User: The target is phosphopantetheine adenylyltransferase.

Target sequence: MRTAVYAGSFDPPTNGHLWMIERGLELFDRLVVAIGSNPAKTYTFTVEERMELLRDSLPSCERLTIANFDNRYLVDYAKEVDAQYILRGIRSSDDYEYERVMRHINYDMAPDITTTFLMPPRDIAELSSSMIKGLTGPKGWESIVRRYVPAPVMEKLQDRVS

Starting minibinder sequence: MNPGRRIFLSYLRYLLKHADLSPLERQFVKFMLALAKRFPRAFDFDAFKNVEDLRRFVEKSYRFYHDFGFIQNAELADEVSDDDEGDDR

Structure prediction before any mutation:
Amino acid sequence: MRTAVYAGSFDPPTNGHLWMIERGLELFDRLVVAIGSNPAKTYTFTVEERMELLRDSLPSCERLTIANFDNRYLVDYAKEVDAQYILRGIRSSDDYEYERVMRHINYDMAPDITTTFLMPPRDIAELSSSMIKGLTGPKGWESIVRRYVPAPVMEKLQDRVS
Amino acid sequence: MNPGRRIFLSYLRYLLKHADLSPLERQFVKFMLALAKRFPRAFDFDAFKNVEDLRRFVEKSYRFYHDFGFIQNAELADEVSDDDEGDDR
Repeated sequence: MRTAVYAGSFDPPTNGHLWMIERGLELFDRLVVAIGSNPAKTYTFTVEERMELLRDSLPSCERLTIANFDNRYLVDYAKEVDAQYILRGIRSSDDYEYERVMRHINYDMAPDITTTFLMPPRDIAELSSSMIKGLTGPKGWESIVRRYVPAPVMEKLQDRVS
Repeated sequence: MNPGRRIFLSYLRYLLKHADLSPLERQFVKFMLALAKRFPRAFDFDAFKNVEDLRRFVEKSYRFYHDFGFIQNAELADEVSDDDEGDDR
């Protein structure tokens, strides 16, 4: 059985995240989507809101677990959930430079856990959650942002603007 | 020690002492400093040919840290004080 962990903030979830989750479920027998929190960072949505948005944006699936993991080493969490793989998305060469460093560190800490990279389609994953939040609000924002987020997230963003 | 690593550590220490860093930026700089001290082989320090390469790498890494909620471990950042003068020598 092949289990992968896909970690992120998901604040909010994006179509890039959904693509990664859907492809992860094609590649692995089980996928744990792990919502992380950083005490020094201010989040737009609560952990509970982010979990609900992910559940509402994805089909029900027994092979998919959505979980909250606290501020801890990703490889330690992967071991806790009996995962052999870490799944990461890479959008650009800049992402790769940072992700390569983290991949080597994770390997040094836990050689039995394999990091797998996927490159989402550019037109889906061009914008980060932070960029989407920055684009939300000004006149015309909805036609731009709607392209990059699932419908439940779009509705949540519209409620916040109102 | 690798001269690139020495310069990289010095740059991060300079930022901690002299830059006006937000709480998240400070956490990130401490995180990168701790990683470079503890896991030097994970970095390609020879790729930094000048100070601009260092600045670019650090800024891009911060953008990634900020945008994707990197989560590896704030505790590692807590191992580094604001006035770290360390054992990198």

Reply: Every structure and binding outcome discussed here is a computational prediction, not a measurement.

User: What does the binder swap L35->A do?

Reply: Predicted affinity is much higher, and this candidate becomes the incumbent, the design that later swaps build on. In binder helix 2, L35 rests against target I105, which alanine only grazes. Binder Y65 loses its hydrogen bond to target N38, but binder N73 gains one to target N106, and binder Q72 and E75 meet target L74 and Y73, respectively. The smaller side chain may let these other parts settle closer.

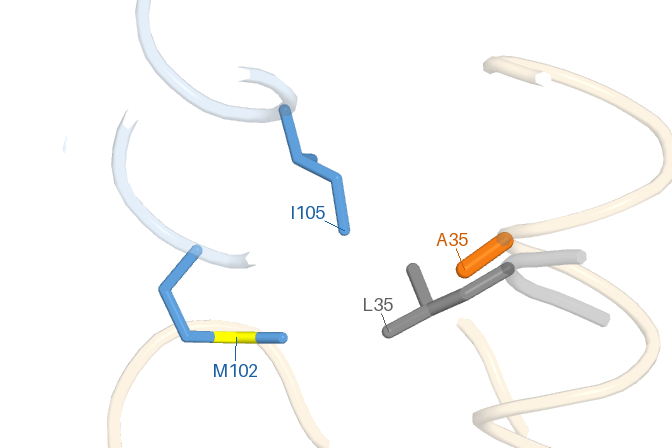
L35->A beside target M102 and I105, with the old side chain gray, the new one orange and target residues blue. Throughout, dashed lines are the polar contacts of just the one model drawn; the discussion ignores those that don't recur across predictions.

User: How about F39->M?

Reply: This candidate has much lower predicted affinity, so F39 stays. From a binder loop, phenylalanine lies against target I105, D108 and M109, whereas methionine misses M109. Binder N73 also loses its bond to target N106, though binder F70 reaches target G36. A broad, rigid ring probably covers this helical patch better than a flexible chain.

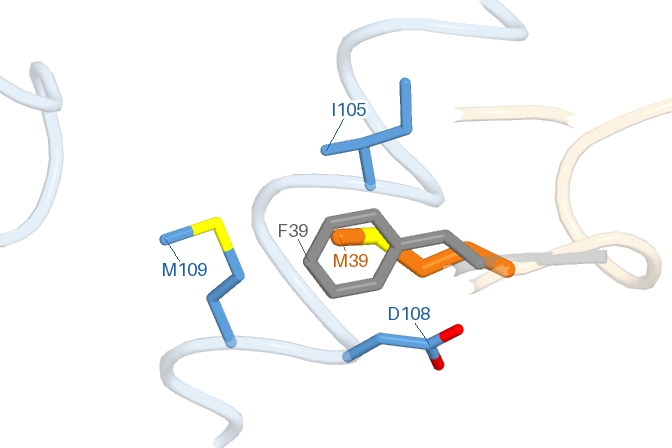
F39->M with target I105, D108 and M109.

User: And Y65->L, in helix 3?

Reply: Predicted affinity is lower than the incumbent's. Tyrosine only brushes target N38 and Y98, while leucine sits more firmly against Y98. However, binder L24 leaves target A40, and the backbone hydrogen bond of binder H66 moves from target K41 to S130. The local packing gain may not repay those shifts.

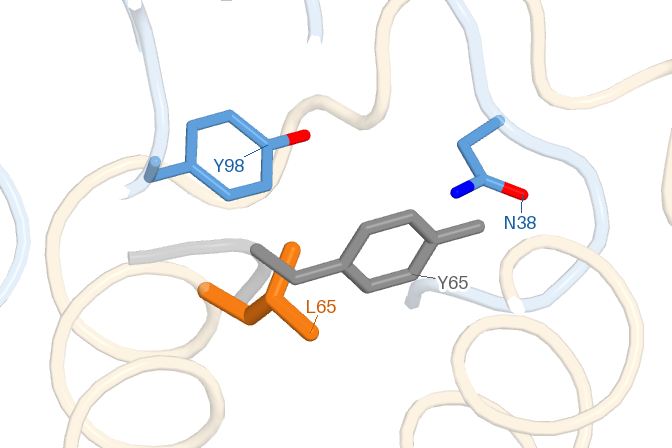
Y65->L near target N38 and Y98.

User: What happens with F70->Q?

Reply: It lowers predicted affinity and is dropped. The phenylalanine in this binder loop leans on target N38 and K41, but glutamine only skims target S9 and N38. Binder N73 also loses its contact with target Y73 and its bond to N106. Glutamine seems to give up the ring's packing without supplying a hydrogen bond in return.

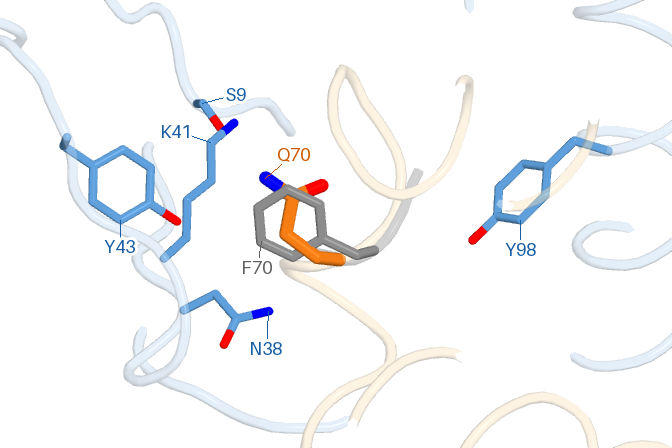
F70->Q among target residues including S9, N38 and K41.

User: How does F64->V fare?

Reply: Predicted affinity is higher, making this the incumbent. In binder helix 3, phenylalanine spans target D95, Y98 and E99, and valine keeps only Y98. Meanwhile, binder L24 picks up target K41 and binder I71 picks up target G36. A compact hydrophobic group may be enough for Y98 while fitting more easily between its acidic neighbours.

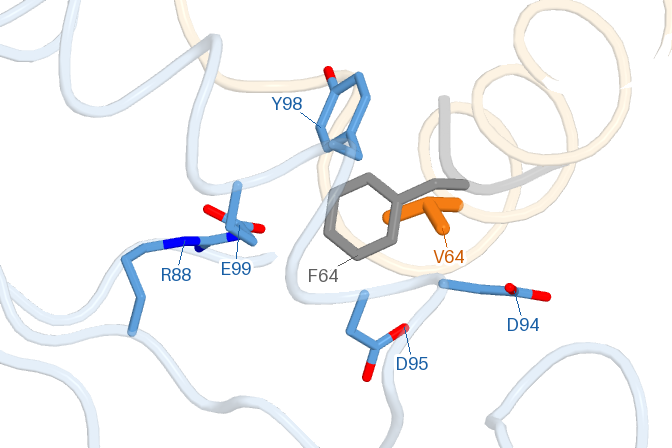
F64->V facing target R88, D94, D95, Y98 and E99.

User: What about L24->H?

Reply: The candidate comes out lower in predicted affinity, so leucine remains. In binder helix 2, L24 touches both A40 and K41 of a target loop, while histidine retains only K41. A polar ring is plausibly a poorer partner for the methyl group of A40.

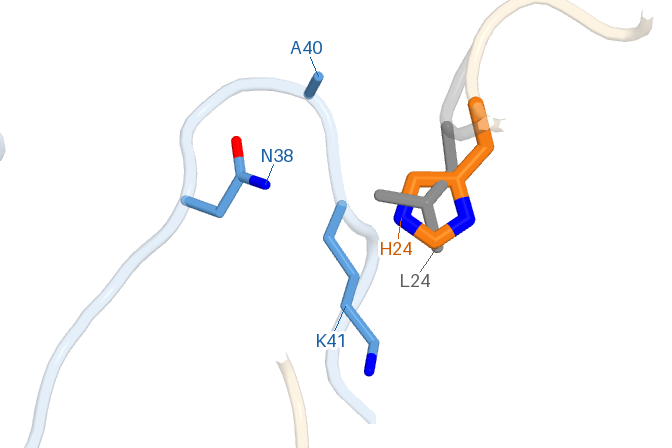
L24->H next to target N38, A40 and K41.

User: What is the effect of A42->T?

Reply: Predicted affinity is far lower, and the incumbent stands. Either residue in this binder loop contacts target H104, and threonine even adds a backbone hydrogen bond to target R100. Elsewhere, binder L76 parts from target Y73. The contacts hardly explain so large a drop, though a branched side chain might strain the loop.

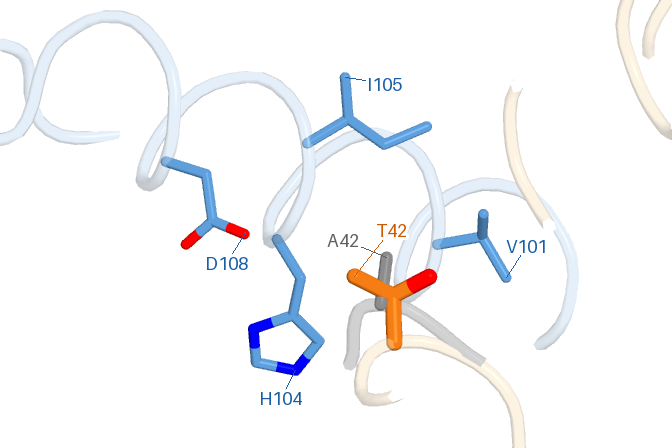
A42->T alongside target V101, H104, I105 and D108.

User: How does F70->G compare?

Reply: It gives higher predicted affinity and is carried forward. The ring's packing against target N38 and K41 gives way to a backbone hydrogen bond with N38. Binder V64 adds target D94 and D95, and binder F68 adds target Y98, although binder I71 loses target F69. Unlike glutamine, glycine may give the loop the room and flexibility to bond through its main chain.

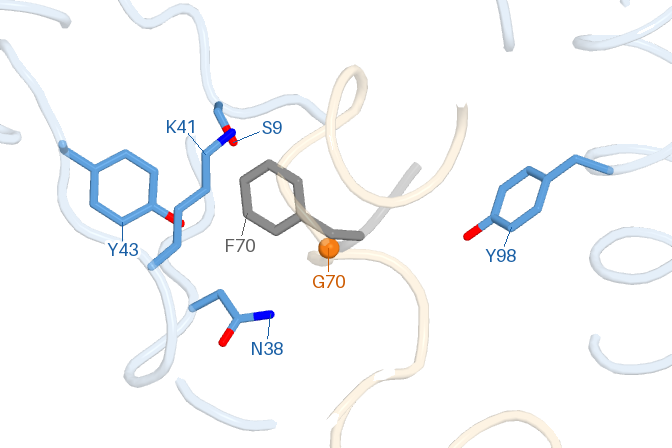
F70->G with target S9, N38, K41, Y43 and Y98.

User: What do L24->I/F43->H do together?

Reply: Predicted affinity is lower, so neither is kept. Isoleucine holds on to target A40 and adds K41, which leucine no longer reaches in this incumbent. Histidine, in a binder loop, meets target V101 as phenylalanine does. The backbone bond to target N38 passes from binder G70 to G69, and binder N73 loses its bond to the backbone of target L74. Polarity beside V101 could be costly, but neither swap can be blamed alone.

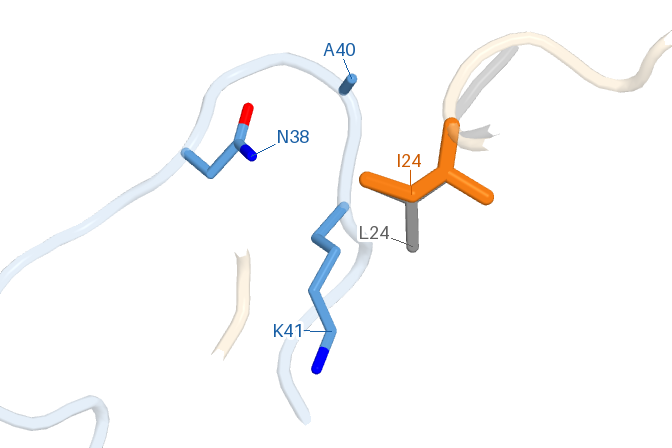
L24->I beside target N38, A40 and K41.

User: And L54->A?

Reply: Predicted affinity is essentially unchanged, and so is the choice of incumbent. Neither leucine nor alanine makes a lasting target contact from this spot in binder helix 3, which fits the result.

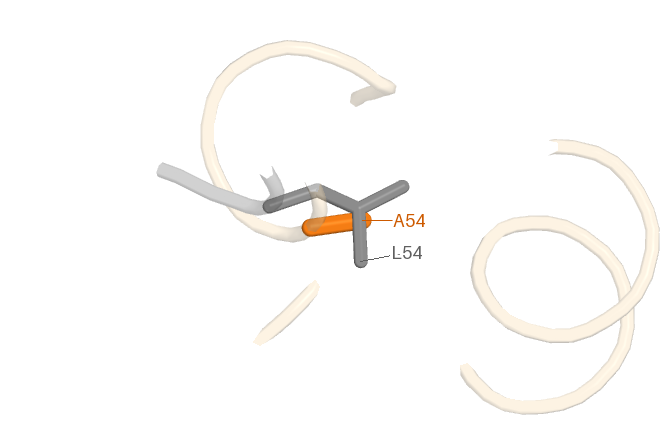
L54->A, with no target residue near enough to draw.

User: What comes of R38->D?

Reply: The swap leaves predicted affinity lower. In binder helix 2, arginine just reaches target Y73, while aspartate has no consistent partner. Binder F68 trades target D95 and Y98 for a backbone bond to S9, and binder V64 loses target D94, although binder F31 and S61 gain target Y98. Reversing the charge may be unfavorable near the acidic residues of the target helix.

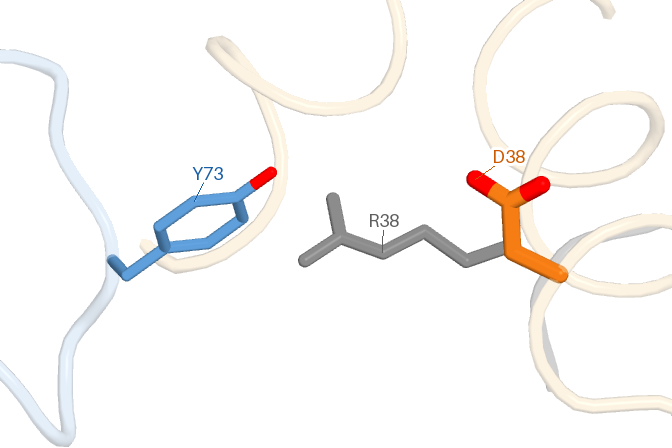
R38->D near target Y73.

User: How about G70->Y/N73->F?

Reply: Together they lower predicted affinity, and both are set aside. Tyrosine loses glycine's backbone bond to target N38 and only grazes S37 and N38. In the same binder loop, phenylalanine spreads across target Y73, M102, I105, N106 and M109, but forfeits asparagine's hydrogen bonds to target N106 and the L74 backbone. Broader packing apparently fails to replace these bonds, though the two effects cannot be separated.

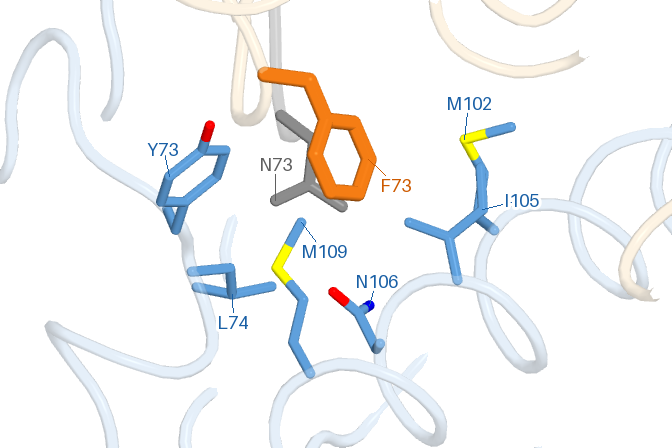
N73->F amid target Y73, L74, M102, I105, N106 and M109.

User: What does A74->S do in helix 4?

Reply: Predicted affinity stays about level, so alanine is retained. Alanine brushes target N38, and serine brushes N71 as well, without a hydrogen bond from its hydroxyl. Binder G69 gains a backbone bond to target N38 while binder E79 loses a hydrogen bond to target Y73, perhaps an even trade.

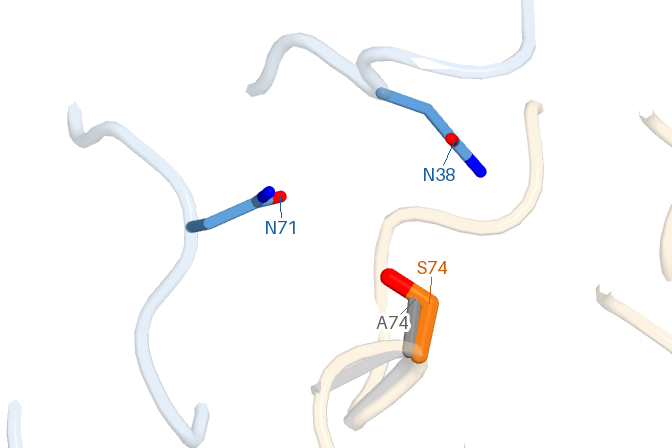
A74->S with target N38 and N71.

User: What about F31->M/L54->A?

Reply: This pair has higher predicted affinity and becomes the incumbent. In binder helix 2, methionine keeps phenylalanine's contact with target M102, while position 54 still has no regular partner. Binder Q72 gains target R88 and binder N73 shifts from target Y73 to M102, though binder F68 and I71 lose target Y98 and S37, respectively. Since L54->A alone makes little difference, the more pliable methionine is the likelier cause, but a joint effect remains possible.

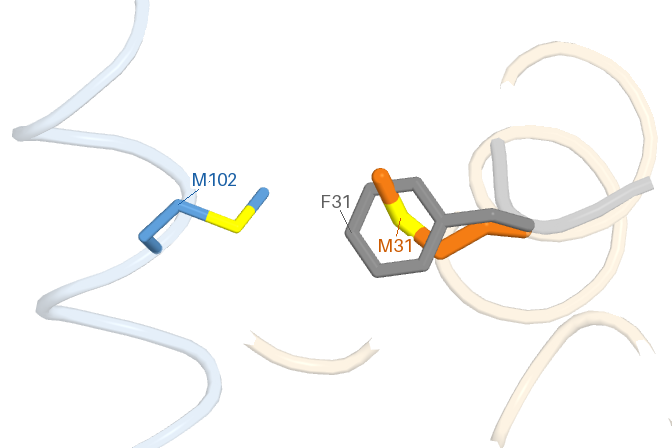
F31->M against target M102.

User: How does F68->G turn out?

Reply: There is little change in predicted affinity, and F68 stays. In binder helix 3, the ring covers target R91, D95 and E99, whereas glycine merely skims target G8 and S9. The salt bridge from binder D67 to target R91 also disappears. The contacts do not explain why these losses cost so little.

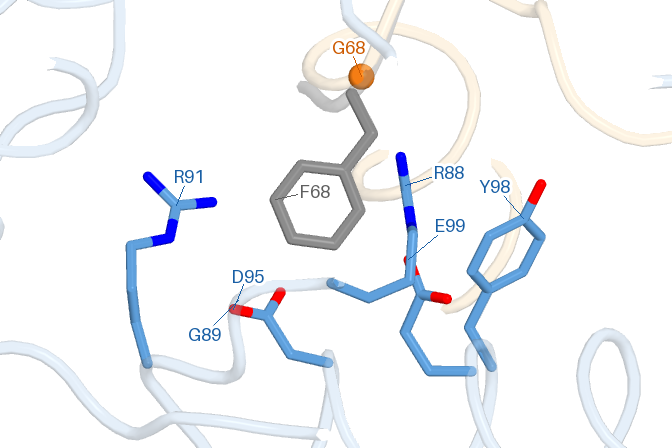
F68->G with target residues including R91, D95 and E99.

User: And R41->K?

Reply: Predicted affinity is about the same, so the incumbent holds. Both side chains are positively charged, and neither engages the target consistently from this binder loop.

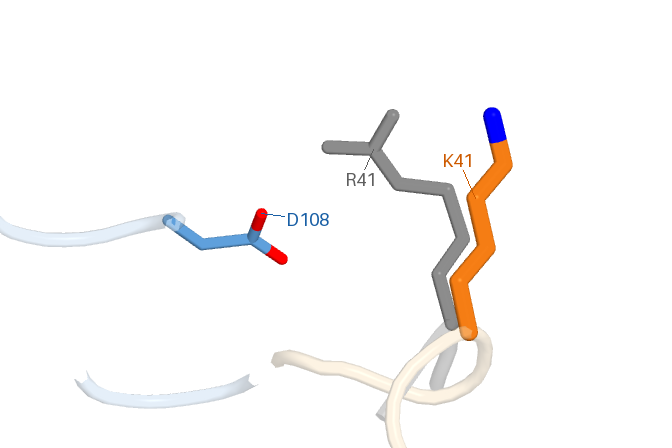
R41->K in the vicinity of target D108.

User: What happens with F39->E?

Reply: Lower predicted affinity rules this swap out. The ring's contacts with target I105, D108 and M109 vanish, and glutamate puts a negative charge near that of D108. Binder R38 forms a salt bridge with target D108, but binder H66 loses its backbone bond to target K41. As with methionine, lost coverage probably matters, here with charge repulsion too.

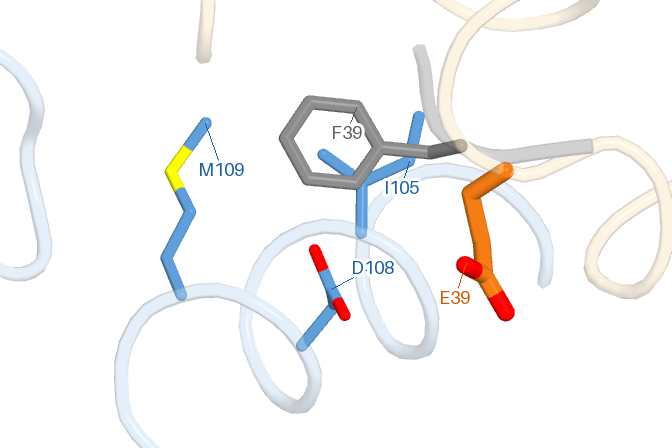
F39->E facing target I105, D108 and M109.

User: Which candidate is best overall?

Reply: The incumbent carrying F31->M/L35->A/L54->A/F64->V/F70->G, whose predicted affinity is much higher than the start's and whose interface is modelled with confidence.

Final sequence: MNPGRRIFLSYLRYLLKHADLSPLERQFVKMMLAAAKRFPRAFDFDAFKNVEDARRFVEKSYRVYHDFGGIQNAELADEVSDDDEGDDR

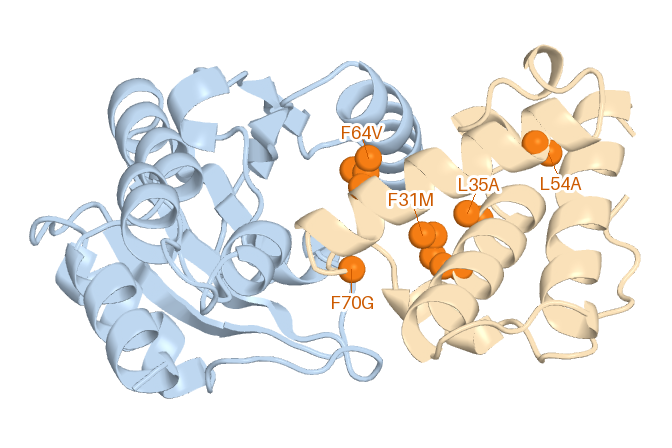
The whole final complex, with the target pale blue, the binder pale orange and side chains that differ from the start as orange spheres.

User: What does this target want from a binder?

Reply: Along the target helix running from D94 to M109, the predictions favor hydrophobic side chains of well-matched size. Binder position 39 prefers an aromatic ring over target I105, D108 and M109, but smaller residues do better nearby: alanine at binder positions 35 and 42, and valine at 64 against target Y98. Methionine at 31 probably suits target M102.

At the target loop around N38, they favor leucine at binder position 24 against target A40, and glycine at 70 for a backbone bond to N38. Binder Q27 and Y65 also hydrogen-bond to that asparagine in the final model. Binder Q72 and N73 bond to target N106, and binder R63 and D67 form salt bridges with target D94 and R91, respectively, although none of these four is swapped on its own.

The predictions argue against acidic residues at binder positions 38 and 39, methionine at 39, threonine at 42, histidine at 24, leucine at 65 and glutamine at 70. They also caution against trading the hydrogen bonds of binder G70 and N73 for aromatic bulk. Binder positions 41, 54, 68 and 74 tolerate the swaps considered.